Q: The target is a VRR-NUC domain-containing protein: MAAEKKFENEIKKFLSDLPHTWFFKYWAGPYSKSGIPDIIACVDGHFVGIEVKAPNGKPSELQKRNVRLIQECRGLGYILYPKDFEQFKKDMWELLNG

The starting nanobody, numbered sequentially like the target, is: QVQLQESGGGLVQAGGSLRLSCAASGSIDSRNPMGWYRQAPGKEREFVAAIFGKGRTVYADSVKGRFTISRDNAKNTVYLQMNSLKPEDTAVYYCAVARSRRGGSSYWGQGTQVTVSS

Co-folded model of the target and the binder:
Amino acid sequence: MAAEKKFENEIKKFLSDLPHTWFFKYWAGPYSKSGIPDIIACVDGHFVGIEVKAPNGKPSELQKRNVRLIQECRGLGYILYPKDFEQFKKDMWELLNG
Amino acid sequence: QVQLQESGGGLVQAGGSLRLSCAASGSIDSRNPMGWYRQAPGKEREFVAAIFGKGRTVYADSVKGRFTISRDNAKNTVYLQMNSLKPEDTAVYYCAVARSRRGGSSYWGQGTQVTVSS
Repeated sequence: MAAEKKFENEIKKFLSDLPHTWFFKYWAGPYSKSGIPDIIACVDGHFVGIEVKAPNGKPSELQKRNVRLIQECRGLGYILYPKDFEQFKKDMWELLNG
Repeated sequence: QVQLQESGGGLVQAGGSLRLSCAASGSIDSRNPMGWYRQAPGKEREFVAAIFGKGRTVYADSVKGRFTISRDNAKNTVYLQMNSLKPEDTAVYYCAVARSRRGGSSYWGQGTQVTVSS
């Protein structure tokens, strides 16, 4: 979908601008675990999992579950819509600011 | 080691404008995000705005549309243009630079007072 891909690219460009940050796009294969977030990042030592959505996109139950499990492990799990991007940027600032 | 020096604070009437500056010296590069916080008497320090290395910005909801953060990477200086000021914006404004590392710390300036009279 053009809108989701555009937003995913914006997220990747933002992450590429951060210090102490490593990330990749997760590509599912035929034997992959279901519902894994689209982008996996390490930001200043913190695990960040991002499920990217277009404004009208619906997350699957597996996607929601994986995001919750990341959060329970003290990671940062997101179902991220364009309207959430501002708060996401604030969160990354706070991780990097200490 | 990083040192931060804020300037540009003062007294202004509601509806007015001020521009704050924060010059950073020491071991910093254009990739380090920089930002502003503020603290009013008797209140907790709150986030105002931040700017990342390639100019991407983020704002607190209370200032979005009224404040603009910018930076000059050649001078290692961040600015906060504050328009349409309200008495609620009265606070000491602190500059910060994000230098998080293993067990790392942020650096803070001494603060500059902004007072908005009604």

A: All structures and outcomes here are computed predictions, and none has been confirmed by experiment.

Q: The first mutant swaps S to N at position 100, in CDR3, where the binder's backbone hydrogen-bonds to target H20. What happens?

A: Predicted binding is essentially unchanged, so the starting design remains the running best. N100 keeps the bond, plausibly because it needs no particular side chain. Binder R31, K54 and A98 lose some contacts at no evident cost.

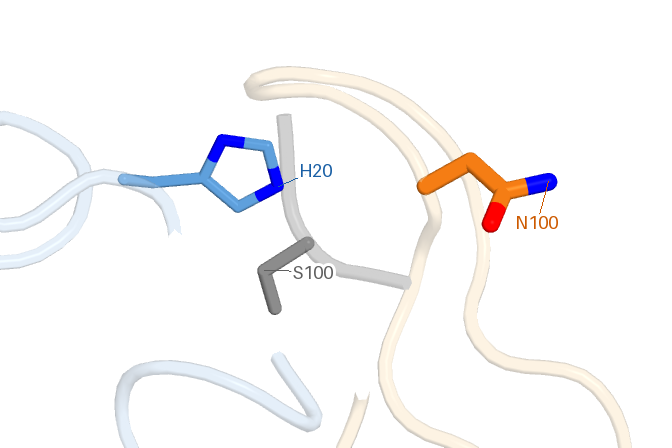
S to N at position 100 near target H20, with the old binder laid onto the new pose: old side chain gray, new one orange, target residues blue. The close-ups each come from a single predicted structure, whose polar contacts are dashed; only those that persist from model to model count as bonds in the text.

Q: What about F to W at position 52? This CDR2 residue nestles against target F14, L18, K89 and W93.

A: The mutant is a far poorer predicted binder and is dropped. It cannot be placed reliably on the target, so its contacts are unknown. Tryptophan's larger ring may not fit this mostly hydrophobic site.

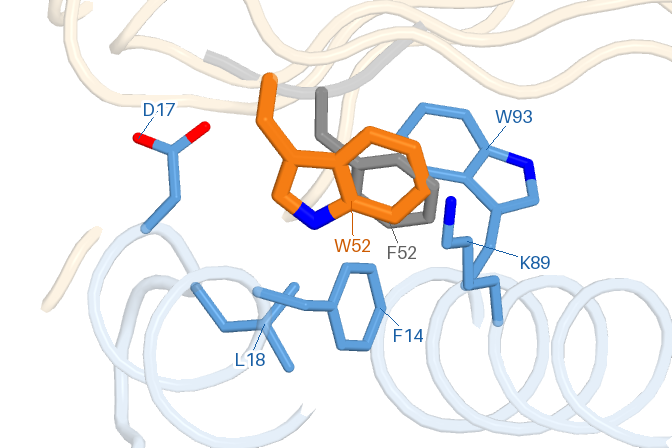
F to W at position 52, with target F14, D17, L18, K89 and W93.

Q: Binder R101, in CDR3, only grazes target H20 and D44. How does R to G at position 101 fare?

A: It makes no real difference to predicted binding, and the running best stands. G101 forms a backbone hydrogen bond to H20. The arginine side chain was probably contributing little.

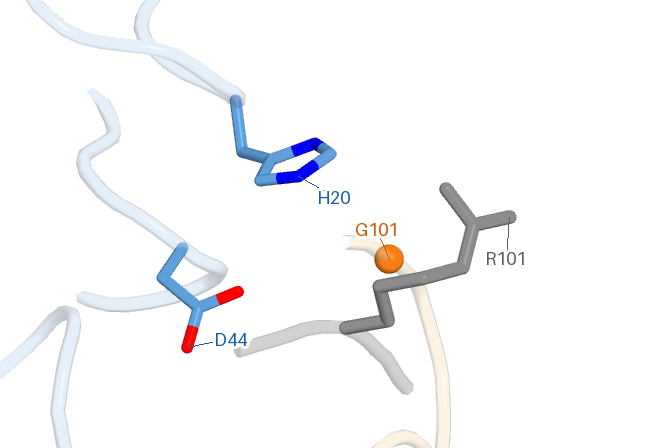
R to G at position 101, with target H20 and D44.

Q: Suppose R to K at position 31 comes with S to R at position 100. R31, in CDR1, hydrogen-bonds to the backbone of target L18, and S100 has its backbone bond to H20.

A: The complex is predicted to be about as stable as before, and neither swap is kept. K31 loses its hydrogen bond and only brushes target S16, D17 and P19, while R100 preserves the H20 bond. The L18 bond seems dispensable, unless the swaps offset each other.

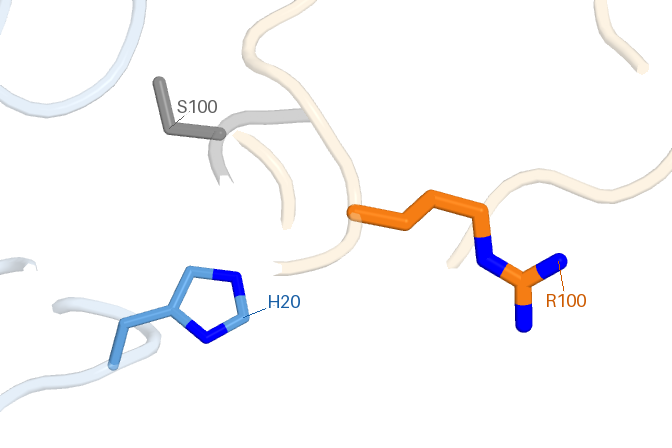
S to R at position 100 beside target H20, with the old binder laid onto the new pose.

Q: Next come R to K at position 99 and R to P at position 102, both in CDR3. R99 skims target L96, and R102 has no lasting contact. What is the result?

A: Together they are predicted to stabilize the complex, and this mutant becomes the running best. K99 forms a salt bridge with target D44, lies against L96, and hydrogen-bonds through its backbone to H20 and the L96 backbone. P102 rests on H20, and binder G103 gains a backbone bond to D44, though A98 loses touch with target W93 and N97. Lysine may anchor the loop while proline stiffens it, but their shares cannot be separated here.

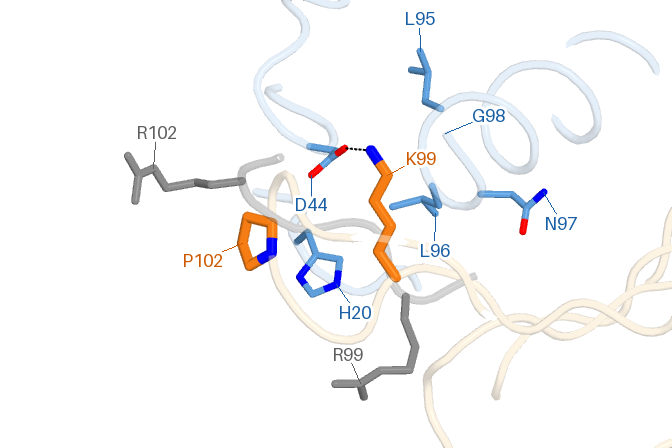
R to K at position 99 and R to P at position 102, with target H20, D44, L95, L96, N97 and G98.

Q: What about P to F at position 33 with F to L at position 52? P33, in CDR1, touches target P19 and W93, and F52 sits among F14, L18, K89 and W93.

A: This mutant is predicted to bind far more weakly and is discarded. No trustworthy arrangement of the complex emerges. Phenylalanine might crowd the space around W93 and leucine might underfill its own site, but this pair alone cannot assign the blame.

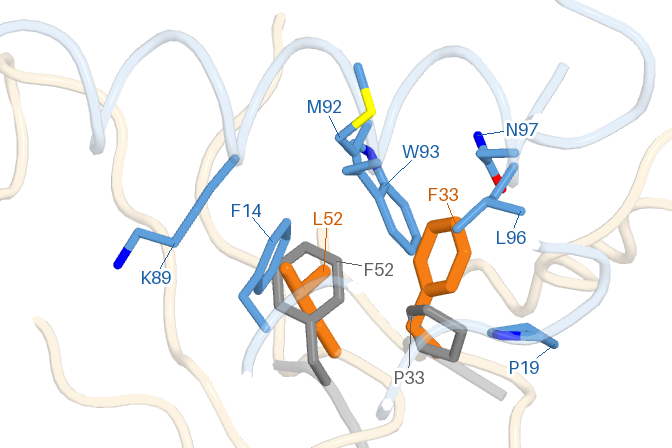
P to F at position 33 and F to L at position 52, laid onto the earlier design's pose, with target F14, P19, K89, W93 and L96.

Q: Binder K99 engages target H20, D44 and L96. What does K to Q at position 99 do?

A: It is predicted to destabilize the complex, so K99 stays. Q99 retains only the backbone bond with L96. Binder G103 also lets go of D44, and F52 of target K89, while new contacts from Y37, A98 and S106 to target N97 fail to compensate. Neutral glutamine cannot form the salt bridge, which likely helps hold the loop in place.

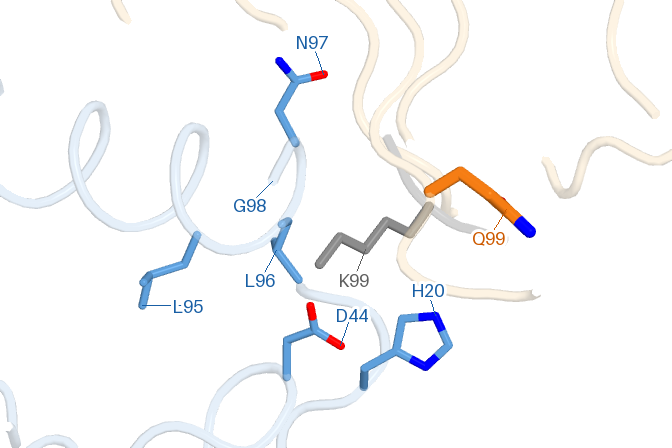
K to Q at position 99, with target H20, D44, L95, L96, N97 and G98.

Q: In CDR2, K54 leans against target D17. How about K to N at position 54?

A: That gives a poorer predicted binder, and the swap is not kept. N54 still touches D17 and even hydrogen-bonds to it, so the contacts do not explain the decline. Losing a positive charge near the acidic D17 might.

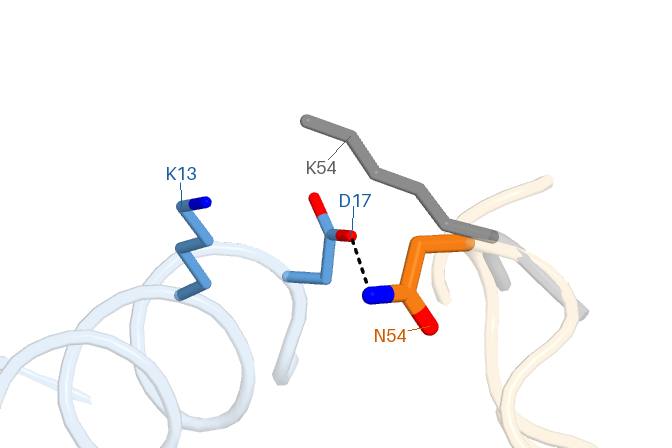
K to N at position 54, with target K13 and D17.

Q: And F to L at position 52 alone, where the ring meets target F14, L18, K89 and W93?

A: Binding is predicted to be weaker, so F52 stays. Leucine touches F14, D17 and L18 but no longer reaches K89 or W93. Binder V58 also loses target E86, and A96 loses W93. With tryptophan faring badly too, the site appears sized for phenylalanine. The drop is smaller than with the earlier pair, suggesting that the swap at 33 added harm there.

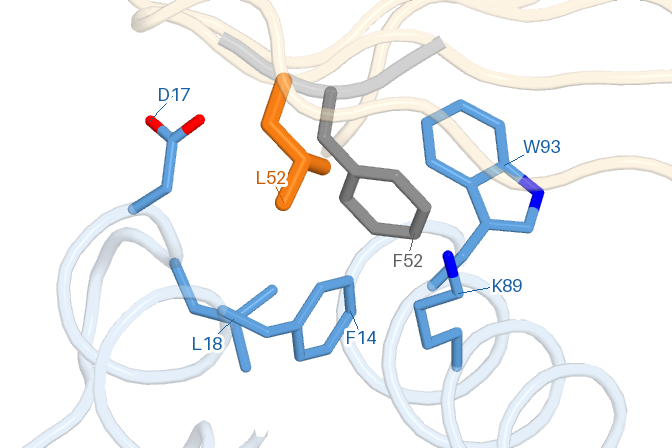
F to L at position 52, with target F14, D17, L18, K89 and W93.

Q: What if the lysine lying against target D17 gets another swap, K to V at position 54?

A: The complex is predicted to be destabilized, and the running best is unchanged. V54 keeps the contact and makes a backbone hydrogen bond to D17. Valine and asparagine are both shorter than lysine and uncharged, so its charge or reach may be what counts.

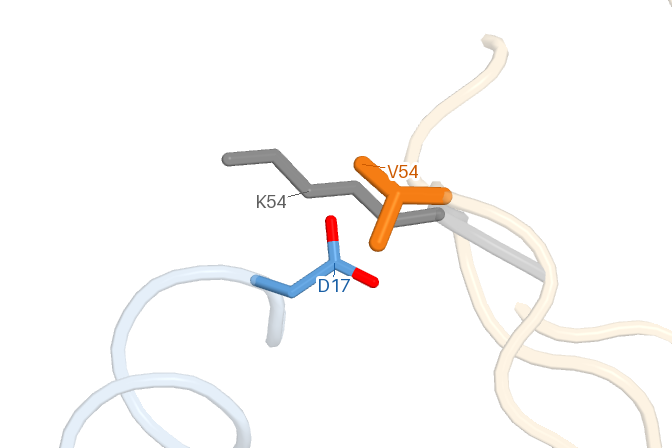
K to V at position 54, with target D17.

Q: Binder S100 and R101 each make only glancing contact with target H20 in the running best. What follows from S to G at position 100 plus R to N at position 101?

A: The mutant is a poorer predicted binder and is set aside. G100 makes a backbone bond to H20, and N101 remains marginal. Binder Y37 gains hydrogen bonds to target E94 and N97, while F52 loses K89. These shifts offer no clear explanation, though glycine at 100 could loosen the loop.

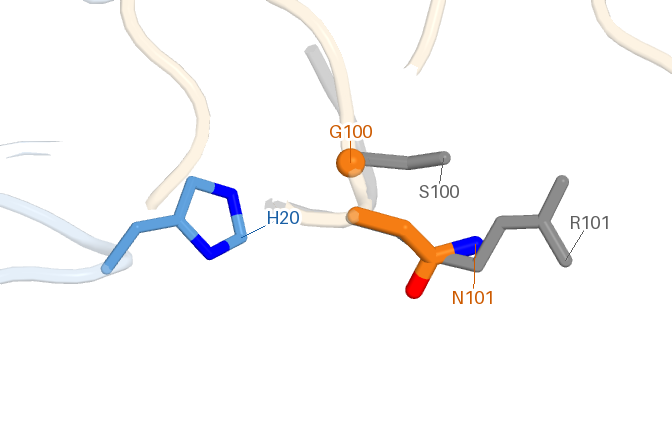
S to G at position 100 and R to N at position 101, with target H20.

Q: Now take K to T at position 54 with K to R at position 99. K54 touches target D17, and K99 holds H20, D44 and L96.

A: Weaker binding is predicted, so both lysines stay. T54 touches D17 and hydrogen-bonds to it through backbone and side chain. R99 keeps the salt bridge and backbone bonds but no longer lies against L96, and binder S106 gains a bond to target N97. Either swap could be responsible, although the result fits the other losses of lysine at 54.

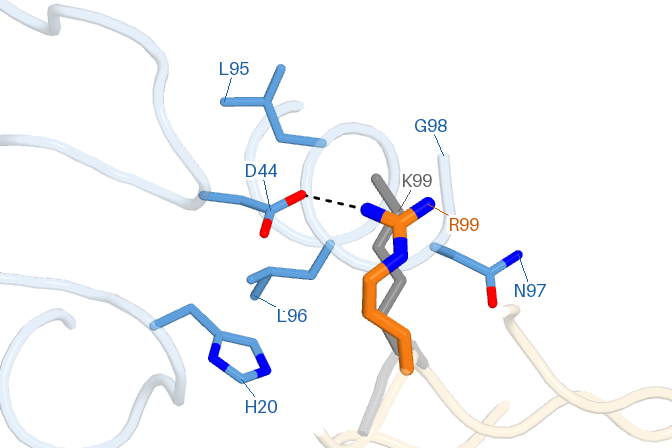
K to R at position 99, with target H20, D44, L95, L96, N97 and G98.

Q: What about S to K at position 100, where serine just brushes target H20?

A: Predicted binding holds level, and the swap is not adopted. Lysine makes the same faint contact, so its side chain probably finds little to engage.

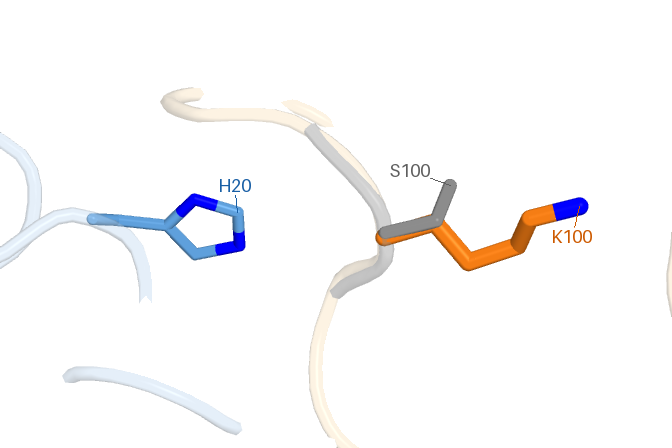
S to K at position 100, with target H20.

Q: In CDR2, R56 forms a salt bridge with target E10 and rests against K13 and F14. What does R to E at position 56 do?

A: The predicted stability of the complex hardly moves, and the running best stands. E56 still touches F14 but forms its salt bridge with target K89. With acidic and basic residues both within reach, either charge can apparently find a partner.

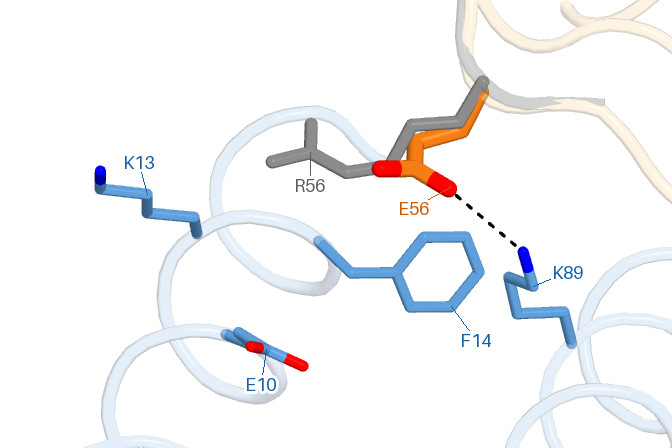
R to E at position 56, with target E10, K13, F14 and K89.

Q: And R to F at position 56, replacing that same arginine beside target E10, K13 and F14?

A: This mutant is predicted to bind more tightly and becomes the running best. F56 gives up the salt bridge and settles against target K13, F14 and F85. Covering those aromatic rings and the lysine's hydrocarbon stem is probably worth more than a charge pair that competes with water.

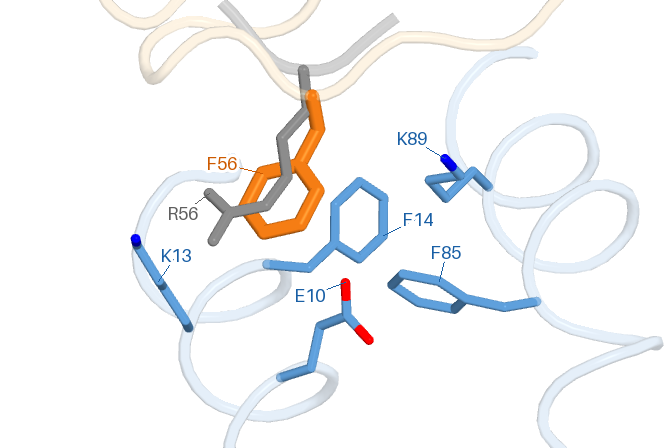
R to F at position 56, with target E10, K13, F14, F85 and K89.

Q: Binder S106, in CDR3, touches target N97 and hydrogen-bonds to its backbone. How does S to G at position 106 fare?

A: The swap is predicted to stabilize the complex and is carried forward. G106 bonds to N97 directly, backbone to backbone. Removing the side chain may let the chains approach more closely or adopt a better geometry.

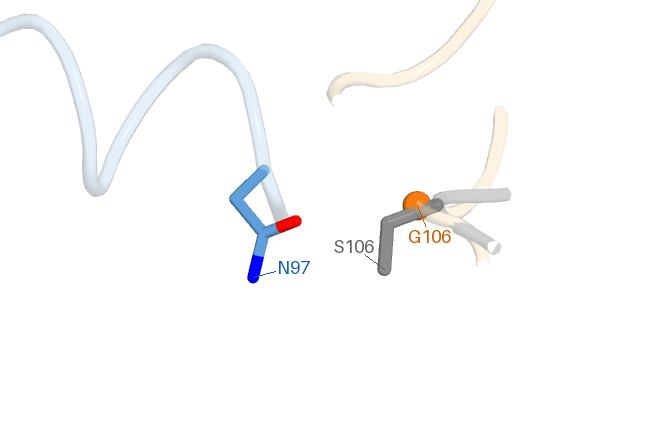
S to G at position 106, with target N97.

Q: Which design comes out best overall?

A: That last mutant, which carries F56, K99, P102 and G106. It is a far better predicted binder than the start, with a confidently modelled interface: QVQLQESGGGLVQAGGSLRLSCAASGSIDSRNPMGWYRQAPGKEREFVAAIFGKGFTVYADSVKGRFTISRDNAKNTVYLQMNSLKPEDTAVYYCAVAKSRPGGSGYWGQGTQVTVSS

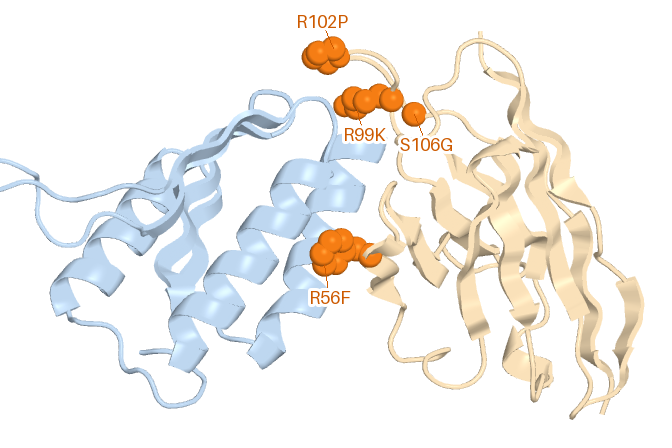
The whole final complex, with the target pale blue, the binder pale orange and the side chains that differ from the start as orange spheres.

Q: What does this target want from a binder?

A: The predictions favor hydrophobic cover for its helical face. Target W93 is surrounded by binder P33, Y37, F47, A50, F52 and A96. Phenylalanine suits position 52, reaching target F14, L18, K89 and W93, and also position 56, against K13, F14, F85 and K89.

Around that core, they favor lysine at 54 beside target D17 and lysine at 99, paired with target D44 and lying against L96. Proline at 102 rests on target H20, though it was never tried alone, and glycine at 106 allows a backbone bond with target N97. Positions 100 and 101 tolerate the single swaps tried.

They disfavor tryptophan or leucine at 52, uncharged replacements at 54 or 99, glycine at 100 combined with asparagine at 101, and probably a bulky ring at 33. An extra hydrogen bond does not by itself make a better predicted binder, and fit and charge seem to matter more.